Designing a minibinder for the cell division inhibitor SulA2

The site on SulA2 from Simiduia poses a mixed chemical problem: greasy side chains on helices and strands lie among charged residues and backbone polar groups. A binder must cover the nonpolar surface without burying polar groups that have no partner.

The target sequence, possibly one domain of the protein, is: MPSANVIDQLLSTRRDLWRARTQGAGRQVLPTGFSLLDEALHDGGWPLGASTELLAEGLNWPLLLPALRQRLPGWVMLINPPWLPGAHWLAGQGLVPEQLLVLRDVSPRDALWAADQSLRAGCCALVCQWLPARGITDRDLRQLQLAAAKGGAWHLLVRSPAAATQAAPAALRLQLAVDARGLQLQVLKQRGGWAGQSLLLPLWPELAGLQRQPVQTWPVHLTELPQLRRARPLSRSASVAALARA

The 67-residue starting binder is: RRRRSRKKRFIRFILLLKEYNKKGLEVRDDPSLSKEEKKKAARPLLSKLKKASDKAFKFRFYFLEDR

Predicted starting complex, target first:
Amino acid sequence: MPSANVIDQLLSTRRDLWRARTQGAGRQVLPTGFSLLDEALHDGGWPLGASTELLAEGLNWPLLLPALRQRLPGWVMLINPPWLPGAHWLAGQGLVPEQLLVLRDVSPRDALWAADQSLRAGCCALVCQWLPARGITDRDLRQLQLAAAKGGAWHLLVRSPAAATQAAPAALRLQLAVDARGLQLQVLKQRGGWAGQSLLLPLWPELAGLQRQPVQTWPVHLTELPQLRRARPLSRSASVAALARA
Amino acid sequence: RRRRSRKKRFIRFILLLKEYNKKGLEVRDDPSLSKEEKKKAARPLLSKLKKASDKAFKFRFYFLEDR
Repeated sequence: MPSANVIDQLLSTRRDLWRARTQGAGRQVLPTGFSLLDEALHDGGWPLGASTELLAEGLNWPLLLPALRQRLPGWVMLINPPWLPGAHWLAGQGLVPEQLLVLRDVSPRDALWAADQSLRAGCCALVCQWLPARGITDRDLRQLQLAAAKGGAWHLLVRSPAAATQAAPAALRLQLAVDARGLQLQVLKQRGGWAGQSLLLPLWPELAGLQRQPVQTWPVHLTELPQLRRARPLSRSASVAALARA
Repeated sequence: RRRRSRKKRFIRFILLLKEYNKKGLEVRDDPSLSKEEKKKAARPLLSKLKKASDKAFKFRFYFLEDR
């Protein structure tokens, strides 16, 4: 599958997402594209202008794609990702690799600074950031929240599931796990609403096709990547029809 | 020791992203341009962004280009 030209995608923006993003902060919500999830979320979708924590072993791209498509074409900034989906898979989902801005192997302090600048500017459709297990303070997280508010940004913080026991200032915190039927999702915290809801999102067709690549296989010139854990293989378990009935 | 210089280049890159977003909307909304003319009008800013990304500090931005 040839990659789509990013110029073509930017010029064919379906809505005035660019204007909303460049206008800065406001209370806005981005519908997730899953009615069950939107109903469980107090504000009816992903928070804009605030941080959302995803507590998972990695980023579950299919969870994000319906909402991300509403903001495309646009820049997707990835900060310290341990691995990425395959470029052909992303193109098949409508996300051209040329729109990915990957900052890799940056120190935690430089990563916090880069995220702050990117969030405040409001120039990205998504800023997604992988946090290290140690050395991130509540003050650091509050600064990122303020930056997201300034830029009206969609900000995702990917953290280890172990962080679930820690308090955090994010507006939304979700714990994610993949099983044979799809994506298990638990709301650990949401500002202004109830927590504890558990959902199963039937993302099996997208999860079955997801391929993961080390970041070093992208056109990246400089640093050796840390050893990456292999993504957990998706086992054959249930048909798409069975997942849709659950 | 070049940390301050790299941060200035990153800020410049962020400003170029904002300019590219704005220019893209202007080109998209220009009724006098065909689709092919709109593509040609947008390419210089994308090239400028790629060059700025290549020259930025240790932060690496990667564009996967059509060949």

All structures here are computed, and each verdict comes from a predicted score for the interface, not from a measured affinity. The binder has two helices followed by loops and a short strand. Each round makes replacements in the reference, the best binder so far, and is compared with it. Residues belong to the binder unless marked as the target's.

1. Q: What follows from p.Phe10Ile and p.Leu25Val in helix 1, p.Phe57His in a loop and p.Tyr62Glu in the strand? A: The variant is predicted to bind far worse and is dropped. No reliable complex emerges. In the reference, Phe10 covers target Met77, Leu103, Trp113, Ala114 and Gln117, and Tyr62 touches target Val220; the other two positions lack steady contacts. Isoleucine may be too small to replace the Phe10 ring, though no replacement is isolated.

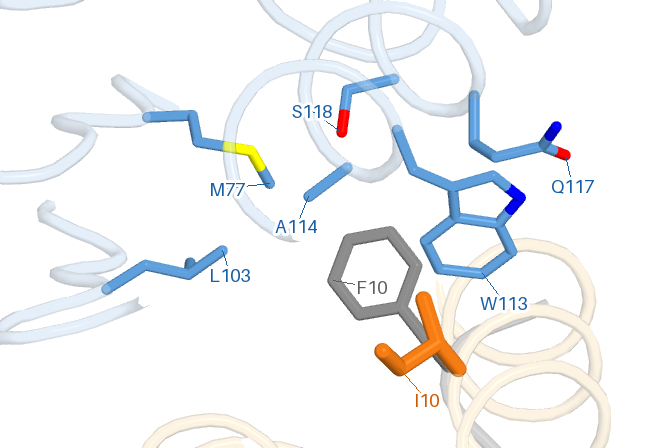
The p.Phe10Ile site near target Met77, Leu103 and Trp113, with old side chains gray, new ones orange and target residues blue, as in all close-ups. These views use one predicted model apiece and draw its polar contacts as dashes; some don't hold up in repeat predictions, and the text doesn't count them.

2. Q: How do p.Lys18Gln and p.Tyr20Phe, both in helix 1, fare? A: The pair outperforms the reference in silico by a wide margin and takes its place. Lys18 rests against target Ala121 and Cys123, whereas Gln18 hydrogen-bonds to the Ala121 backbone. Phe20 keeps tyrosine's contacts with target Leu10 and Trp75 and adds Val6. The binder shifts, and Arg6 pairs with target Asp110. A neutral amide and a ring without a hydroxyl plausibly suit this nonpolar region, but their shares cannot be separated.

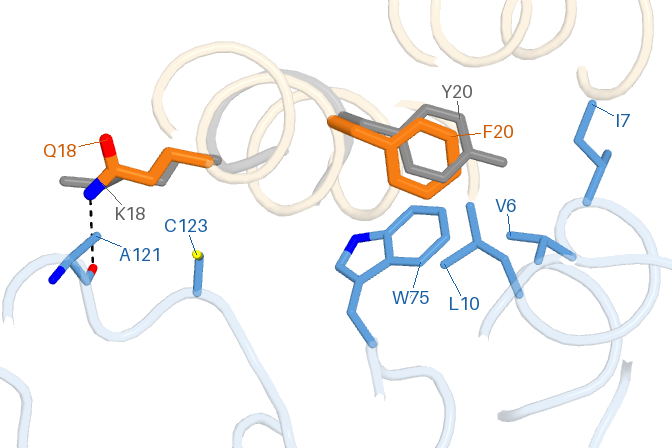
Replacements p.Tyr20Phe and p.Lys18Gln with target Val6, Leu10, Trp75 and Ala121.

3. Q: What about p.Phe59Pro, p.Arg60His and p.Glu65Gly in the loops, with p.Phe61Leu in the strand? A: This set is computed to be favorable and becomes the reference. Pro59 gives up packing on target residues 102 to 104, but the pose moves. His60 leaves target Leu222 to hydrogen-bond with the backbone of Arg104 and Asp105, and position 61 moves from target Pro97 and Leu100 to Leu103. Tyr62 and Gly65 gain backbone bonds to target Val102 and Pro97, while Phe57 reaches target Val106 and Asp110. Better strand pairing may explain the gain.

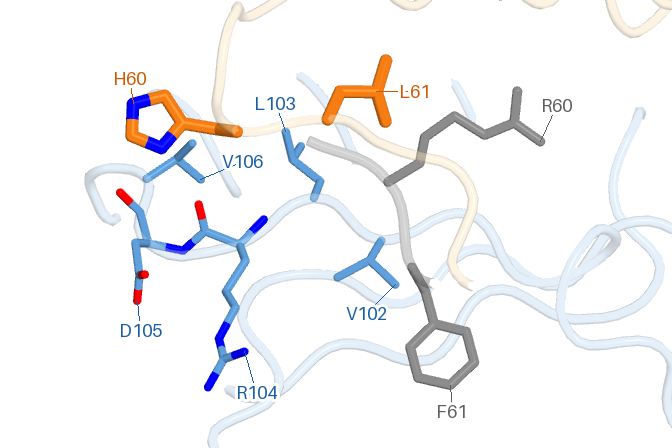
Replacements p.Arg60His and p.Phe61Leu beside target residues Val102 to Val106.

4. Q: What comes of p.Lys38Leu and p.Lys50Arg in helix 2, with p.Phe57Ile and p.Leu64Lys in the loops? A: The result is far inferior by the score, so the reference stays. The pose shifts and all four positions disengage: 38 from target Leu11, 50 from its salt bridge with target Glu98, 57 from target Leu103, Val106, Asp110 and Trp113, and 64 from target Pro97, Leu100 and Val102. Lysine seems ill suited to that last, greasy patch.

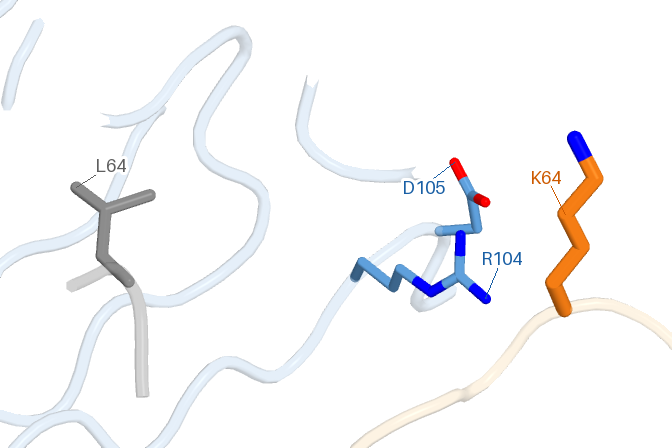
The p.Leu64Lys site with target Arg104 and Asp105.

5. Q: Where do p.Arg6Met, p.Lys7His and p.Phe10Lys in helix 1 lead, together with p.Phe57His? A: They are computed to be strongly unfavorable and are discarded. The complex cannot be modelled with confidence. Methionine cannot maintain the Arg6 salt bridge with target Asp110, and Lys7, Phe10 and Phe57 all normally lean on target Trp113. Making its aromatic neighbors polar probably costs much of that packing.

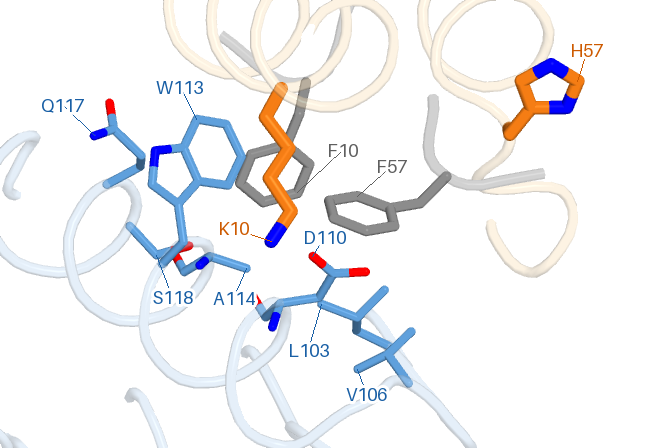
Replacements p.Phe10Lys and p.Phe57His overlaid near target Val106, Trp113 and Gln117.

6. Q: How does the binder take p.Leu25His and p.Arg28His in helix 1, plus p.Phe57Arg and p.Tyr62Ala? A: It is predicted to bind much worse, with no trustworthy pose, and is set aside. In the reference, Leu25 only grazes the target, but Arg28 lies along target Leu10 and Leu11 and hydrogen-bonds to the Thr13 backbone, a reach histidine may lack. The rings at 57 and at 62, which covers target Val102, also go, so the cause is uncertain.

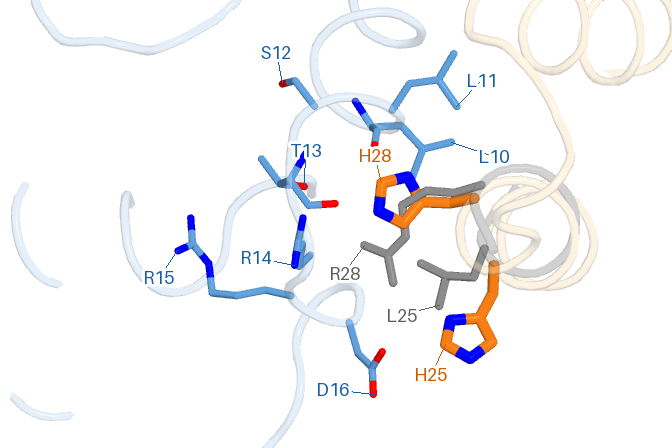
Replacements p.Arg28His and p.Leu25His overlaid beside target residues Leu10 to Asp16.

7. Q: What do p.Phe13Tyr and p.Arg28Trp in helix 1 do alongside p.Lys39Met and p.Ala42Trp in helix 2? A: They underperform heavily in silico and are not kept. Tyr13 still touches target Leu101, but in a shifted pose Trp28 meets target Pro73 instead of arginine's partners. Met39 loses the salt bridge to target Asp8, and Trp42 loses alanine's contact with target Ile7. The bulky rings may dislodge the binder from this target helix.

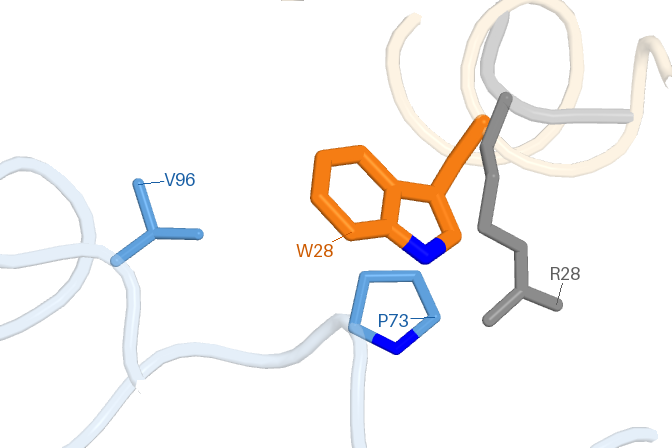
The p.Arg28Trp site with target Pro73 and Val96.

8. Q: What is the effect of p.Leu46Gln and p.Lys50Asn in helix 2? A: The pair is far inferior by the score and is left behind. Gln46 still meets target Ile7, but puts a polar amide against hydrocarbon. Asn50, shorter and uncharged, loses the salt bridge to target Glu98. Either could account for the drop.

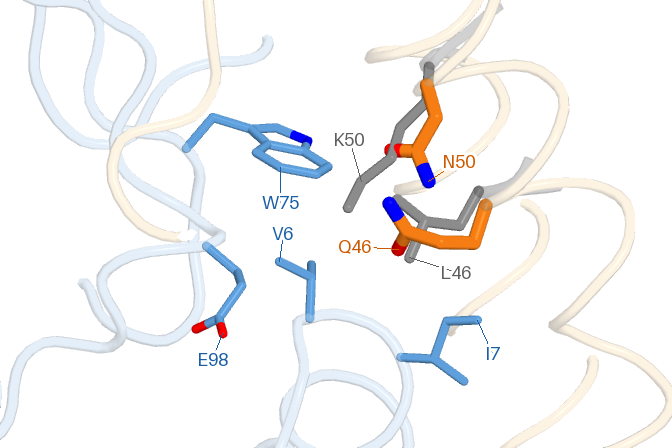
Replacements p.Leu46Gln and p.Lys50Asn with target Ile7, Trp75 and Glu98.

9. Q: What happens with p.Lys7Ile and p.Leu25Ile in helix 1, p.His60Phe in a loop and p.Leu61Lys in the strand? A: Predicted binding is far worse, and the reference holds. With no dependable structure, only the old contacts offer clues. Lys7 touches target Trp113, and Leu25 contributes little. Phenylalanine cannot form histidine's side-chain hydrogen bonds, and Lys61 would bring charge to target Leu103.

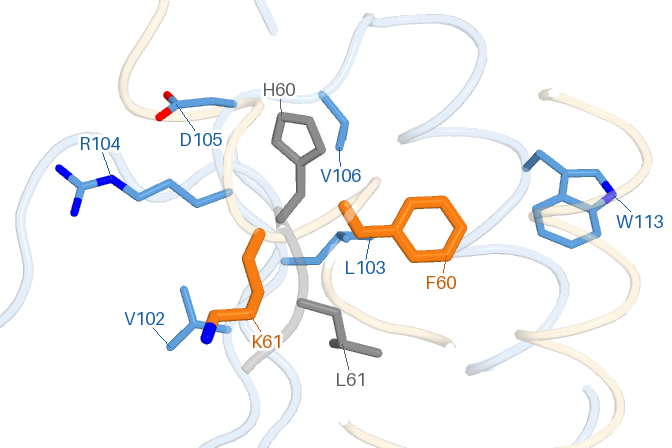
Replacements p.His60Phe and p.Leu61Lys overlaid near target Leu103, Arg104 and Asp105.

10. Q: How do p.Leu17Met in helix 1 and p.Tyr62Phe in the strand compare? A: They are about level with the reference in silico and are not adopted. Met17 retains leucine's contacts with target Trp75, Leu101 and Cys123. Phe62 keeps the packing and backbone bond with target Val102 and adds Leu84, suggesting that the hydroxyl is dispensable.

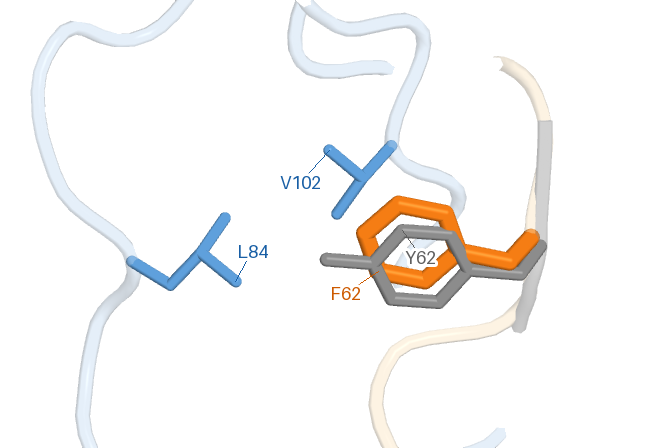
The p.Tyr62Phe site with target Leu84 and Val102.

11. Q: What results from p.Phe20Trp in helix 1, p.Leu61Phe and p.Phe63Met in the strand, and p.Leu64Tyr just beyond it? A: The combination is computed to be unfavorable and is rejected. Trp20 trades target Val6 for Leu11. Phe61 spreads to target Met77, Leu101 and Val102, and Tyr64 reaches target Leu84, Ala87 and Leu90. However, Met63 keeps only target Trp75, losing Leu101, and Lys38, Ala42 and Lys50 lose packing. Broader contact in one place apparently fails to repay losses elsewhere.

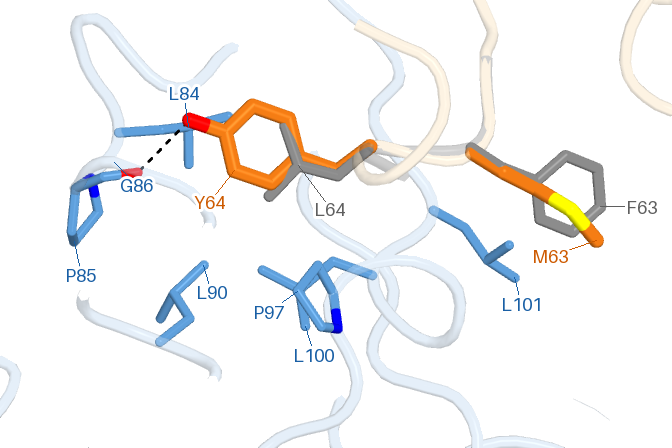
Replacements p.Leu64Tyr and p.Phe63Met with target Leu84, Leu90, Leu100 and Leu101.

12. Q: What about p.Lys7Arg and p.Ile11Leu in helix 1, with p.Phe57Lys and p.Tyr62Phe? A: This variant underperforms greatly in silico and goes no further. Positions 7 and 11 still touch target Trp113, Arg7 adds a salt bridge to target Asp110, and Phe62 holds target Val102. Lys57, though, loses all of phenylalanine's packing. It is the likeliest cause, particularly as Phe62 is tolerated in round 10.

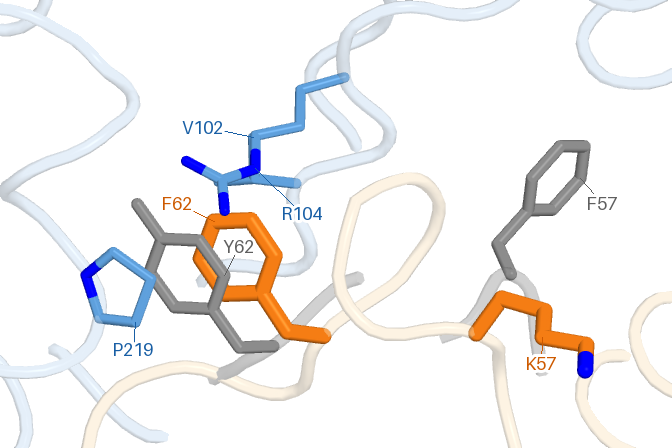
Replacements p.Tyr62Phe and p.Phe57Lys with target Val102, Arg104 and Pro219.

13. Q: How do p.Gln18His, p.Phe20Tyr, p.Lys39Leu and p.Leu64Met, spread over both helices and a loop, turn out? A: They are predicted to bind much worse and are dropped. His18 loses the hydrogen bond to target Ala121, Tyr20 keeps only target Trp75, and Leu39 cannot pair with target Asp8. Met64 extends to target Leu84, Ala87 and Leu90, but the pose shifts and Arg28 loses its hydrogen bond. The losses along the helices probably dominate.

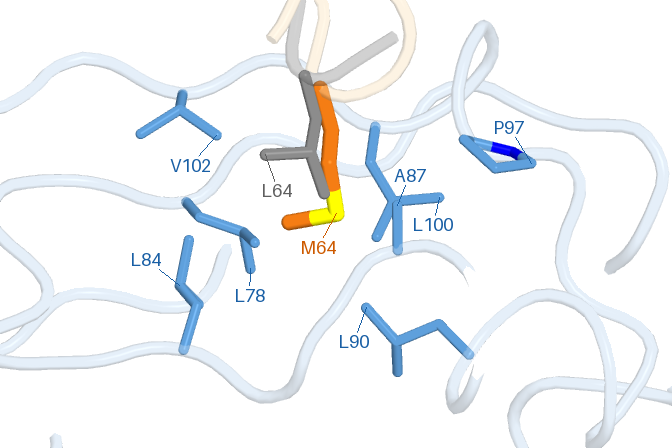
The p.Leu64Met site with target Leu84, Ala87, Leu90 and Leu100.

14. Q: What follows from p.Leu46Ala in helix 2, with p.His60Phe, p.Leu61Phe and p.Leu64Met around the strand? A: The set is greatly inferior by the score and is not retained. Ala46 no longer reaches target Ile7. In a shifted pose, Phe60 touches target Leu103 without histidine's hydrogen bonds, Phe61 moves to target Val102, and Met64 merely brushes target Gln216. The backbone bonds at 60 and 64 vanish, suggesting that the strand has slipped.

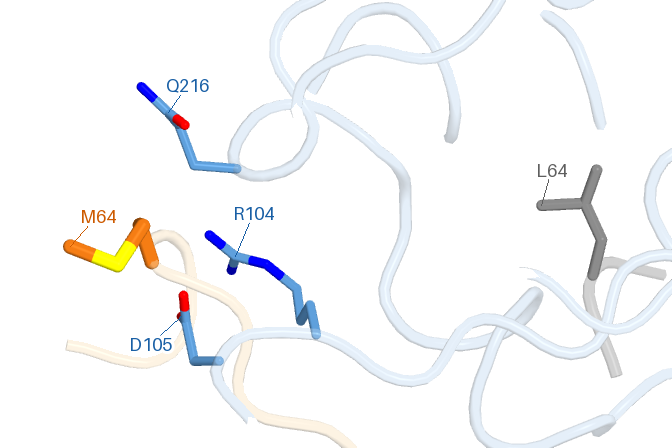
The p.Leu64Met site with target Arg104, Asp105 and Gln216.

15. Q: What does p.Leu17Met do when paired with p.Leu64Val? A: Predicted binding is essentially unchanged, and the reference remains. Met17 again matches leucine's contacts. The shorter Val64 gives up target Val102 but keeps Pro97, Leu100 and the backbone bond to Leu100, which appears to be enough.

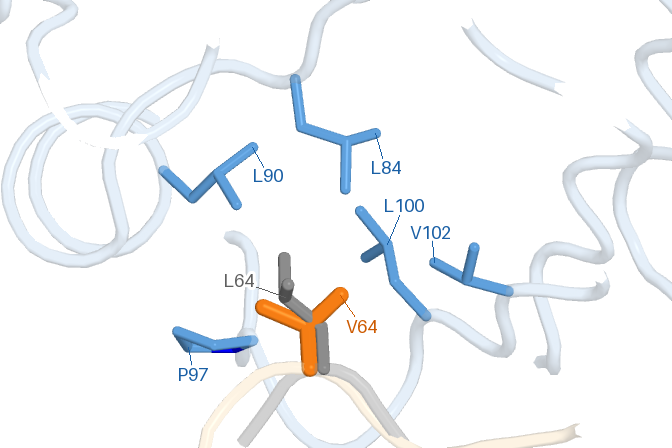
The p.Leu64Val site with target Pro97, Leu100 and Val102.

16. Q: What comes of p.Asn21Thr in helix 1 and p.Gly65Leu in the terminal loop? A: The pair is computed to be highly unfavorable and is discarded. Thr21 still hydrogen-bonds to target Trp75 but loses asparagine's bond to the Cys123 backbone. As the pose shifts, Leu65 meets target Glu98 and Trp218 and forfeits the backbone bond to Pro97. Asparagine's amide and glycine's flexibility may both matter.

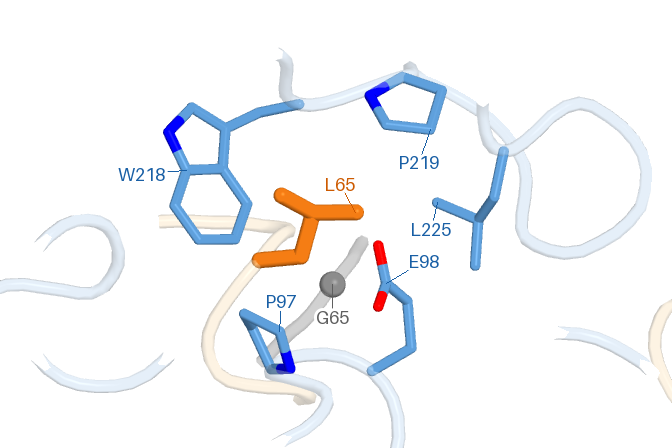
The p.Gly65Leu site with target Pro97, Glu98 and Trp218.

The overall best is the round 3 design, carrying p.Lys18Gln, p.Tyr20Phe, p.Phe59Pro, p.Arg60His, p.Phe61Leu and p.Glu65Gly. It has a confidently modelled interface and is predicted to bind far better than the start.

Its sequence is: RRRRSRKKRFIRFILLLQEFNKKGLEVRDDPSLSKEEKKKAARPLLSKLKKASDKAFKPHLYFLGDR

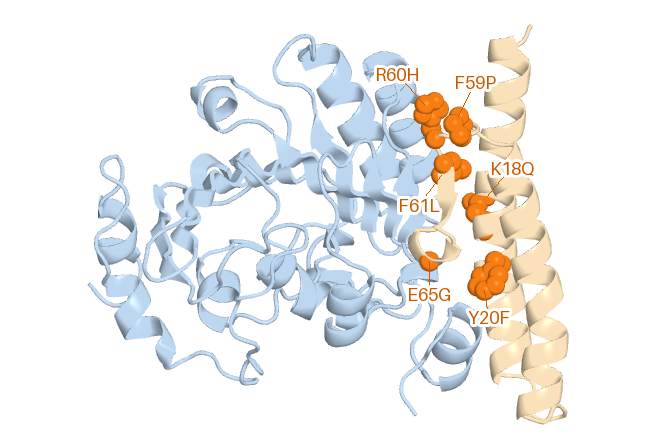
The final complex, with the target pale blue, the binder pale orange and side chains that differ from the start as orange spheres.

What does this target want? Because replacements come in groups, the preferences at single positions are inferences. The predictions favor phenylalanines at 10 and 57 around target Trp113, and nonpolar side chains at 17, 20 and 63 around target Trp75, with leucine or methionine at 17 and phenylalanine at the other two. They favor Leu46 against target Ile7, and a strand held by backbone bonds at 60, 62, 64 and 65, with histidine at 60, leucine at 61, tyrosine or phenylalanine at 62, leucine or valine at 64 and glycine at 65.

Around this core, the predictions favor Gln18, Asn21 and Arg28 for hydrogen bonds to the target backbone, and Arg6, Lys39 and Lys50 opposite target Asp110, Asp8 and Glu98. They disfavor charge on the greasy patches, bulky rings at 28 and 42, and extra packing bought at the cost of these hydrogen bonds and salt bridges.